# Substitutions in a minibinder against a Bacteroidota response regulator

The target was a response regulator from Bacteroidota, or possibly one domain of it. Its binding site spanned two helical stretches and the loop and strand between them.

Target sequence: MNYNGPVIVIEDDADDQEILEEVFIKLDYKNEIIFFSDGEEALKYLNRSDISPFLILSDINMPRLDGFALRNKIKTDAALQVKCIPYLFFSTASTQKAVIEAYSLSVQGFFLKQESMSELEKTISVIMEYWKRCVAPNSF

Starting binder, with 76 residues and two helices facing the target: SWPKLQRLIREAYQFHQDFQARMQQVVQQYQAAKRSGDTARARALEAQIFRMMQAFVRGYARYVEAILAEEEVIRQ

Structure prediction before any mutation:
Amino acid sequence: MNYNGPVIVIEDDADDQEILEEVFIKLDYKNEIIFFSDGEEALKYLNRSDISPFLILSDINMPRLDGFALRNKIKTDAALQVKCIPYLFFSTASTQKAVIEAYSLSVQGFFLKQESMSELEKTISVIMEYWKRCVAPNSF
Amino acid sequence: SWPKLQRLIREAYQFHQDFQARMQQVVQQYQAAKRSGDTARARALEAQIFRMMQAFVRGYARYVEAILAEEEVIRQ
């Protein structure tokens, strides 16, 4: 786990990107936050870079390569598998079918985007604080 | 205390691993019900998966809150 690695945020909506950027600024994590507007751009970054991201926050509904398709490509690619990057969905709406498909792809979490700024900050904080500490027992 | 903090982190990790294992089992049961045409069971399992996800999110947040609270105790 690269605790200082960048957080990859995949979100096609420019307004939602701006809101998430404001959340990360307010929370003041030291991780670089890298936004991608579609899954193919994110995949190109992951394939070309020897940087090991801290985690991926992905929307589901995106053009060209949606969140389920991206997760499947990462899950089945041996080179990306060895990076052991946590993959989390962060979606505005969830249906029972969306949750089923997400966990069929063995994602590390499925979180709802909240409407209020304070609830969104809390959700992001919970995700970040958990993964900063989620290691083998000897990591303290 | 440091030992309590370490236990909380291990418990949070185990909670996550247990959830992942149980969710995989239930997803497999759902897929089997769909293949066999047992639509009533498939519908019940869909609802169960959704409730499990919601409960996991709540438990995840509670573990993070407990860990942060113990870190504050240690700083004092």
């Amino acid at each position: 786990m690269n605790y200082n690695g960048p957080v990859i945020v995949i979100e096609d909506d420019a307004d939602d990107q701006e809101i998430l950027e404001e959340v990360f600024i307010k929370l003041d994590y030291k991780n670089e936050i890298i936004f991608f507007s579609d899954g193919e751009e994110a995949l190109k970054y992951l394939n070309r870079s020897d940087i090991s991201p801290f985690l991926i926050l992905s929307d589901i509904n995106m053009p060209r390569l949606d969140g389920f398709a991206l997760r499947n490509k990462i899950k089945t690619d041996a080179a990306l598998q060895v990076k052991c990057i946590p993959y989390l969905f962060f979606s505005t709406a969830s249906t029972q079918k969306a949750v089923i498909e997400a966990y069929s792809l063995s994602v590390q979490g499925f979180f709802l985007k909240q409407e209020s700024m304070s609830e969104l900050e809390k959700t992001i904080s919970v995700i970040m604080e958990y993964w900063k500490r989620c290691v083998a027992p000897n990591s303290f | 205390s440091w030992p309590k903090l370490q236990r909380l982190i291990r418990e949070a990790y185990q909670f996550h691993q247990d959830f992942q294992a149980r969710m995989q089992q239930v997803v497999q049961q759902y897929q089997a019900a769909k293949r066999s045409g047992d639509t009533a069971r498939a519908r019940a399992l869909e609802a169960q998966i959704f409730r499990m996800m919601q409960a996991f999110v709540r438990g995840y947040a509670r573990y993070v809150e407990a860990i942060l609270a113990e870190e504050e105790v240690i700083r004092q």

All structures and outcomes here were computed, and none was measured in a lab.

## 1. Phe50 to Leu

Modeling suggested that changing Phe50 to Leu cost the binder much of its affinity. This helix 2 ring had rested against target Gln96 and Val99, and with leucine no reliable binding arrangement emerged. The smaller side chain may have covered too little of that patch.

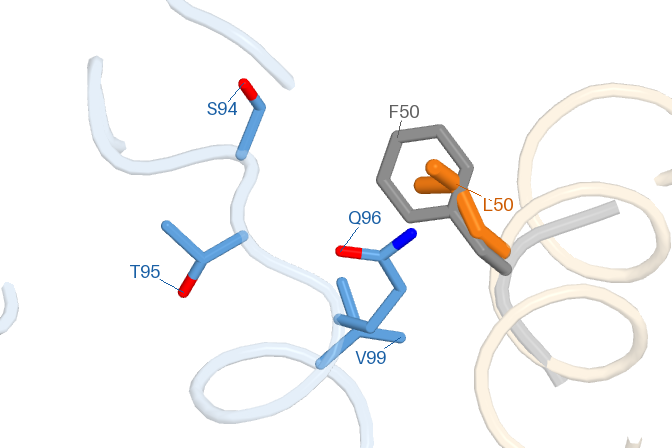
Phe50 to Leu, with the old side chain gray, the new one orange, and target residues including Gln96 and Val99 blue. Dashes in these pictures mark polar contacts in a single prediction; the discussion ignores those that don't recur across predictions.

## 2. Gln20 to Leu

With Gln20 changed to Leu, predicted binding was far stronger than for the parent sequence. This helix 1 position traded a hydrogen bond to the backbone of target Val107 for packing against target Gln108. A nonpolar side chain is cheaper to bury than an amide, which probably helped. Leu20 was carried forward.

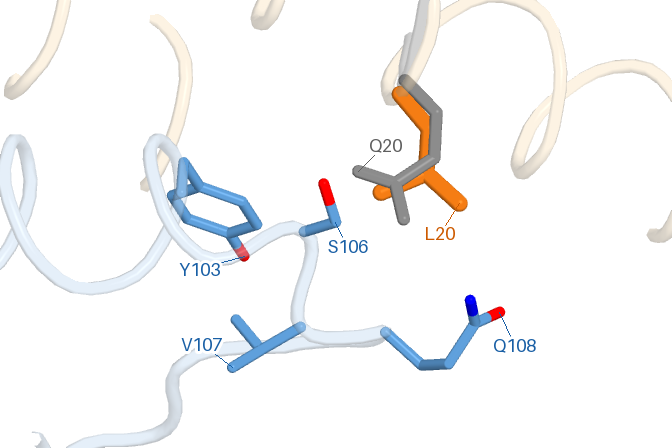
Gln20 to Leu beside target Tyr103, Val107 and Gln108.

## 3. Leu20 to Val

On changing Leu20 to Val, the binder's modeled hold loosened sharply. Leucine had reached target Gln108, whereas the valine variant could not be placed with confidence. Valine is shorter and less favorable in helices, and either could have mattered.

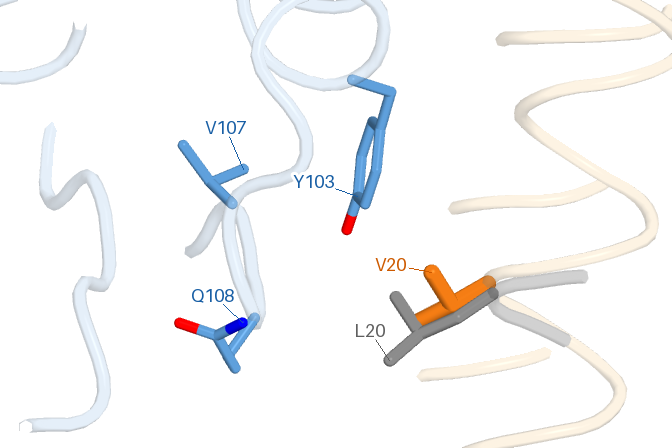
Leu20 to Val near target Tyr103, Val107 and Gln108.

## 4. Ile49 to Ala

The Ile49 to Ala substitution boosted predicted affinity. Both side chains touched target Ile100 from helix 2, but the smaller one perhaps let the binder settle closer. Binder Gln24 gained a hydrogen bond to the backbone of target Tyr103, while binder Val27 and Glu46 met target Tyr103 and Lys97, respectively. Ala49 joined the parent sequence.

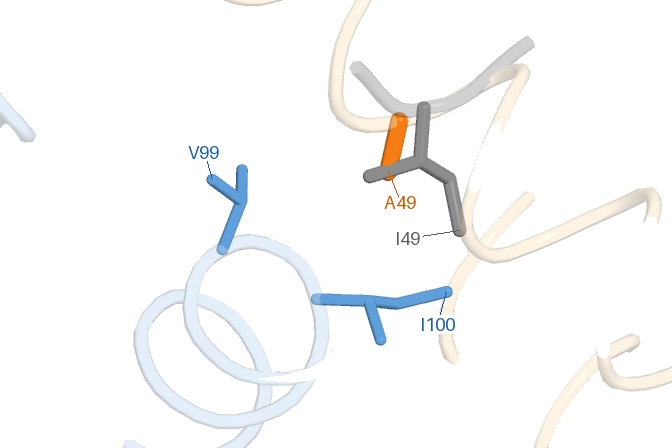
Ile49 to Ala beside target Val99 and Ile100.

## 5. His16 to Ser

Modeling indicated a large loss of affinity upon changing His16 to Ser. From helix 1, histidine had nestled against target Gln108, Tyr130 and Trp131, hydrogen bonding to the Gln108 backbone and to Tyr130. Serine, probably too short to bridge them, kept only the Tyr130 packing. Binder Leu20 and Gln24 also lost contacts.

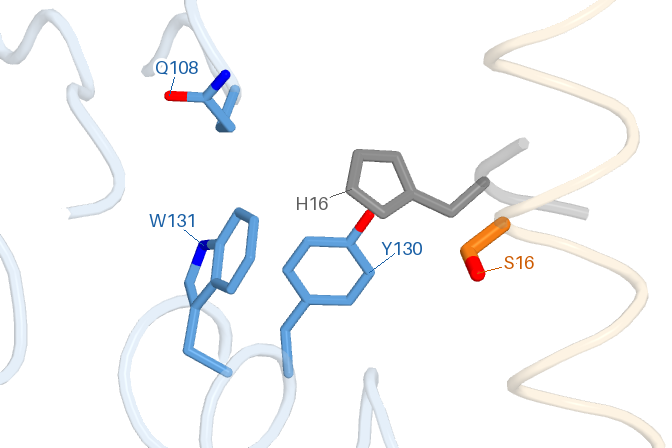
His16 to Ser among target Gln108, Tyr130 and Trp131.

## 6. Phe50 to Tyr

With Phe50 changed to Tyr, computed binding was about the same as for the parent sequence. Tyrosine preserved the contacts with target Gln96 and Val99. Together with the leucine result, this suggested a preference for an aromatic ring. Phe50 stayed.

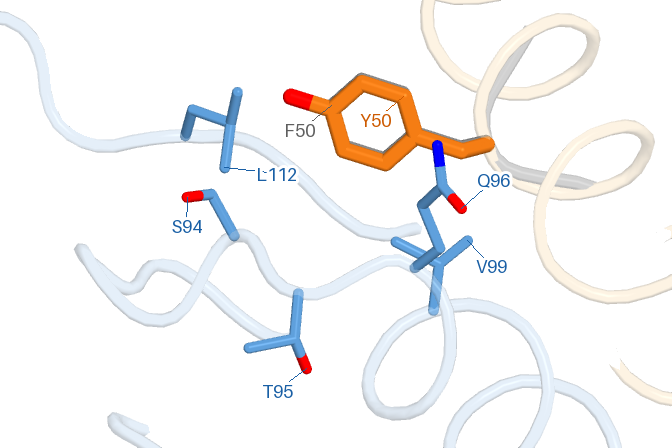
Phe50 to Tyr near target Gln96, Val99 and Leu112.

## 7. Met23 to Phe

Changing Met23 to Phe greatly loosened the predicted hold. Methionine on helix 1 had lain against target Tyr103, and the variant gave no dependable model of the complex. A rigid ring may not have fitted where a flexible chain did.

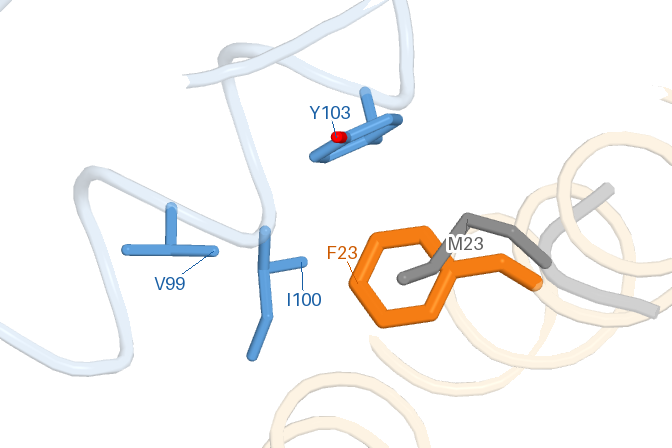
Met23 to Phe near target Val99, Ile100 and Tyr103.

## 8. Gln24 to Leu

The Gln24 to Leu substitution spared predicted affinity. This helix 1 position lost its hydrogen bond to the backbone of target Tyr103 and formed no lasting replacement, while binder Leu20 slipped off target Gln108. Neither contact seemed essential, though Gln24 was retained.

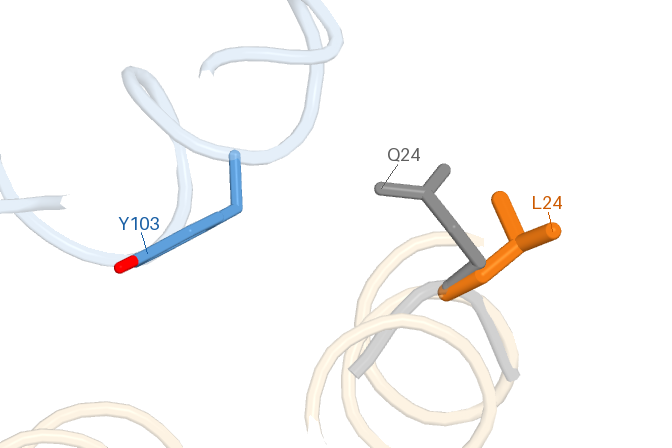
Gln24 to Leu beside target Tyr103.

## 9. His16 to Ile

Modeling suggested that the binder lost affinity upon changing His16 to Ile. Isoleucine touched only target Tyr130, giving up target Gln108 and Trp131. Its hydrocarbon side chain could form neither of histidine's hydrogen bonds, a likely reason for the decline.

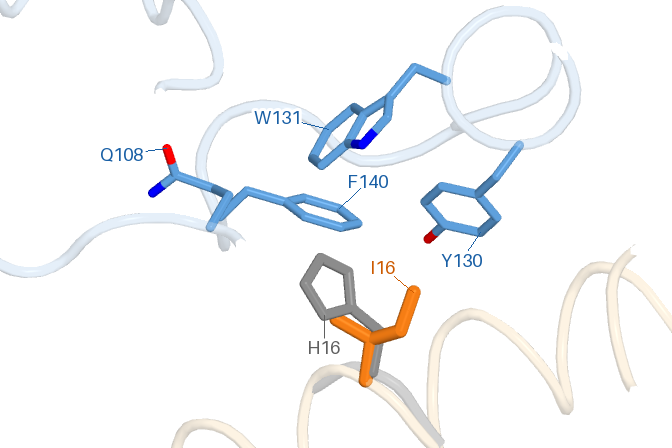
His16 to Ile among target Gln108, Tyr130 and Trp131.

## 10. Gln31 to Asp

With Gln31 changed to Asp, predicted binding roughly matched that of the parent sequence, which was kept. Glutamine on helix 1 had only grazed target Ser104, and aspartate made no persistent contact, so there was apparently little to lose.

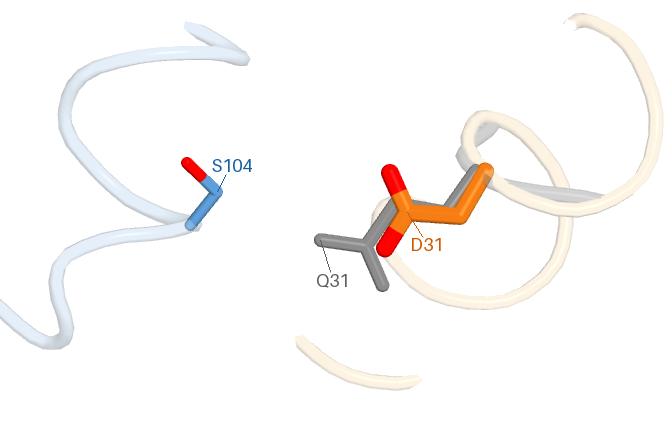
Gln31 to Asp near target Ser104.

## 11. His16 to Leu

On changing His16 to Leu, the computed hold became much looser. Again only the packing against target Tyr130 survived, and a new contact between binder Tyr13 and target Ala136 did not compensate. Leucine suits helices well, so the loss probably reflected the missing ring and hydrogen bonds.

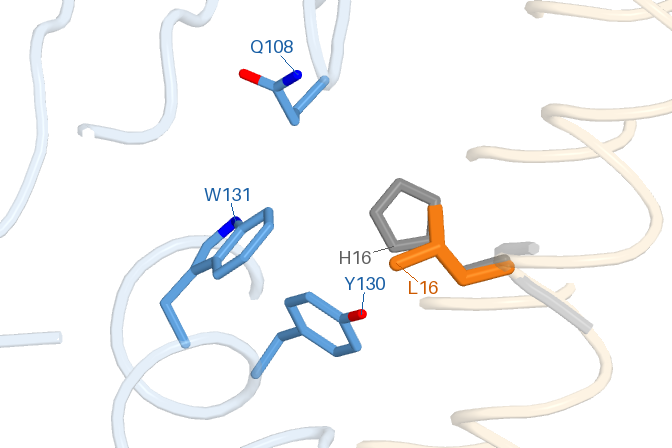
His16 to Leu among target Gln108, Tyr130 and Trp131.

## 12. Ala61 to Tyr

The Ala61 to Tyr substitution left predicted affinity about level. On helix 2, tyrosine kept alanine's contact with target Val126, reached target Lys122 and Thr123, and hydrogen bonded to the latter. Why these additions brought no gain was unclear, and Ala61 stayed.

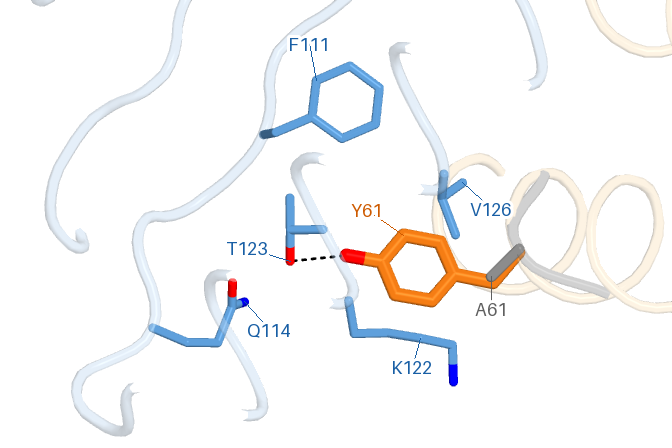
Ala61 to Tyr beside target Lys122, Thr123 and Val126.

## 13. Val64 to Trp

Modeling pointed to a steep fall in affinity upon changing Val64 to Trp. Valine on helix 2 had sat against target Val126 and Tyr130, and tryptophan added target Glu129 and Arg133. However, binder Met53, Val57 and Tyr60 lost contacts with target Leu112, Phe111 and Trp131, respectively, as though the bulky ring had levered the helix away.

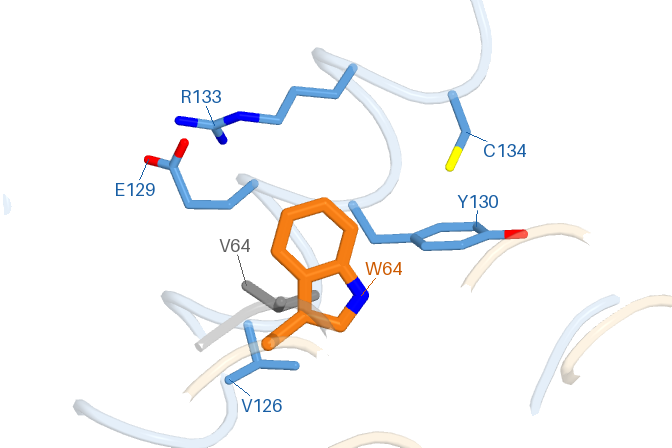
Val64 to Trp among target Val126, Glu129, Tyr130 and Arg133.

## 14. Leu20 to Phe

With Leu20 changed to Phe, modeled binding was weaker than for the parent sequence. There, leucine had contacted both target Tyr103 and Gln108, whereas phenylalanine met target Ser106 instead. As with valine, being hydrophobic seemed insufficient without a matching shape.

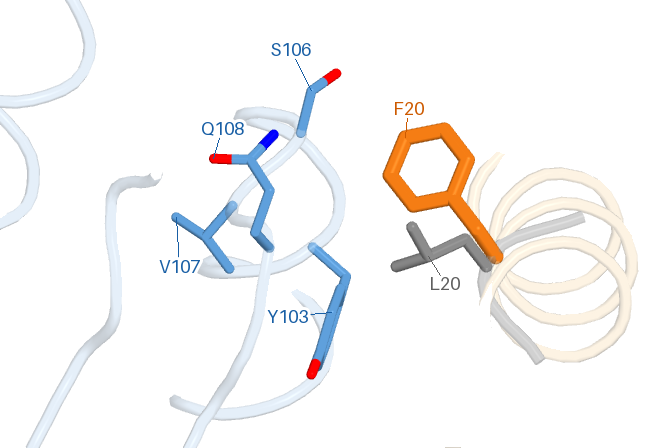
Leu20 to Phe near target Tyr103, Ser106 and Gln108.

## 15. Val64 to Ala

Changing Val64 to Ala loosened the predicted hold severely. Alanine still touched target Val126 but no longer reached target Tyr130, and binder Glu71 came close to the like-charged target Glu129. Taken with tryptophan, this suggested that position 64 needed a medium-sized side chain.

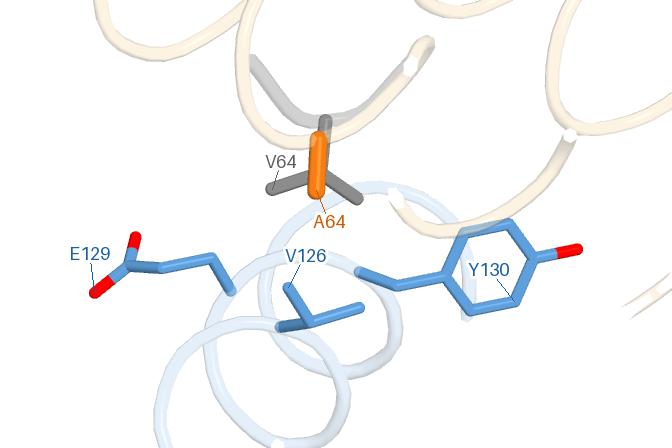
Val64 to Ala beside target Val126, Glu129 and Tyr130.

## 16. Glu65 to Tyr

The Glu65 to Tyr substitution roughly preserved computed affinity. This helix 2 position exchanged a salt bridge with target Lys122 for packing against target Val126. Either the two balanced out or neither counted for much. Glu65 was kept.

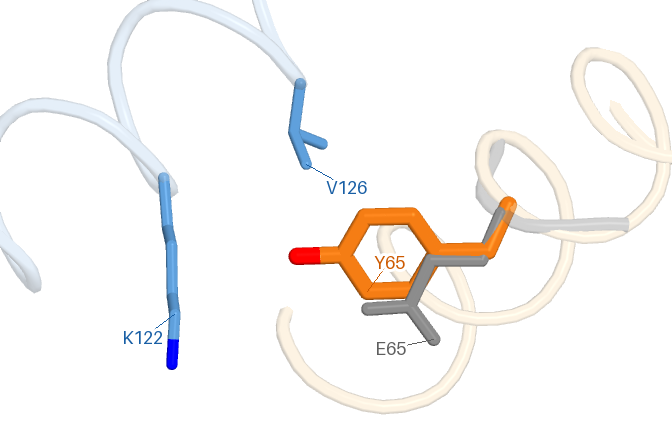
Glu65 to Tyr near target Lys122 and Val126.

## 17. Gln31 to Arg

Modeling suggested that the binder retained its affinity upon changing Gln31 to Arg. The longer side chain hydrogen bonded to the backbone of target Ser104, but at the interface rim water probably offered a similar bond. Gln31 stayed, with neither charge having made a clear difference.

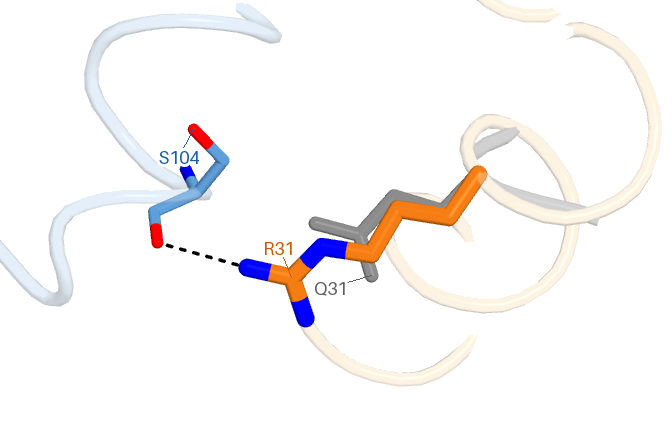
Gln31 to Arg beside target Ser104.

## 18. Tyr60 to Leu

With Tyr60 changed to Leu, predicted binding was stronger than for the parent sequence. On helix 2, leucine maintained contacts with target Phe111, Val126 and Tyr130 but gave up the hydrogen bond to target Trp131. Binder Ala12 and Val64 newly touched target Tyr130 and Glu129, respectively, so the smaller residue may have allowed a snugger fit. Leu60 was carried forward.

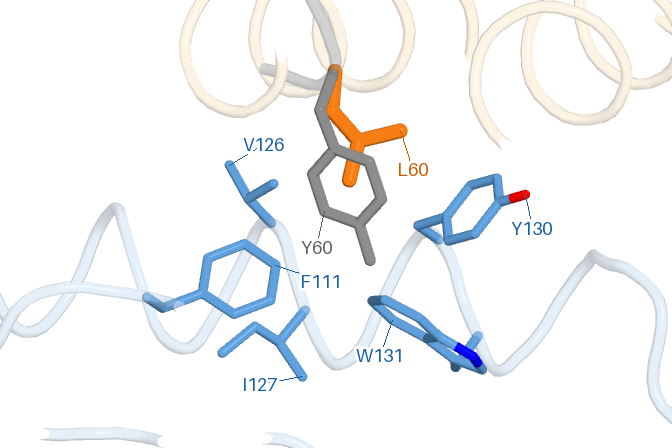
Tyr60 to Leu among target Phe111, Val126, Tyr130 and Trp131.

## 19. Tyr13 to His

On changing Tyr13 to His, the modeled hold was essentially unchanged. Both rings only brushed target Tyr130 from helix 1, with histidine also skimming target Val135. The position appeared peripheral, and Tyr13 remained.

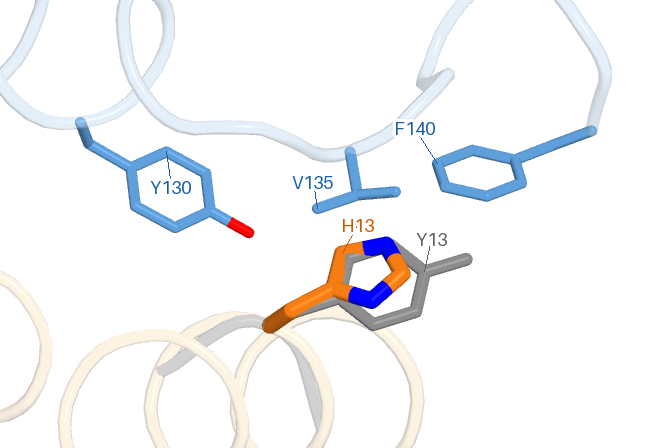
Tyr13 to His near target Tyr130, Val135 and Phe140.

## The resulting design and what the target favored

The best design combined Gln20 to Leu, Ile49 to Ala and Tyr60 to Leu. It was predicted to bind far better than the start, with a confidently modeled interface.

Final sequence: SWPKLQRLIREAYQFHQDFLARMQQVVQQYQAAKRSGDTARARALEAQAFRMMQAFVRGLARYVEAILAEEEVIRQ

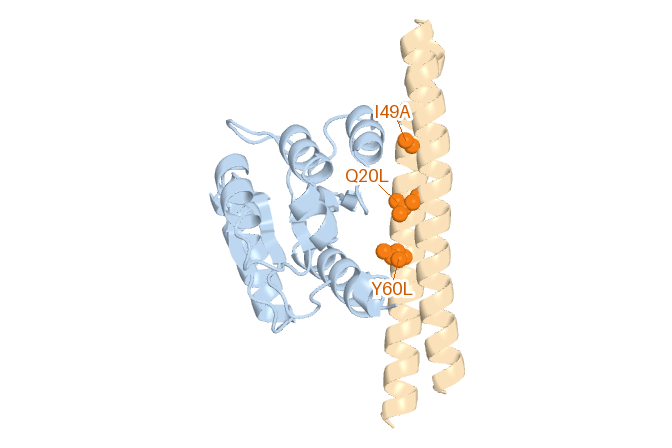
The final complex, with the target pale blue, the binder pale orange and the side chains that differ from the start as orange spheres.

On binder helix 1, the predictions favored histidine at 16, hydrogen bonding to target Gln108 and Tyr130, with leucine at 20 and a flexible methionine at 23 against target Tyr103. On helix 2, they favored a small residue at 49 opposite target Ile100 and an aromatic ring at 50 over target Gln96 and Val99. Medium-sized aliphatic residues, leucine at 60 and valine at 64, best suited the patch around target Val126 and Tyr130.

Binder positions 13, 24, 31, 61 and 65 tolerated the substitutions tried, but extra contacts there brought no predicted gain. The changes to avoid, according to the predictions, were replacing His16, shrinking the side chain at 20, 50 or 64, and putting a bulky ring at 20, 23 or 64.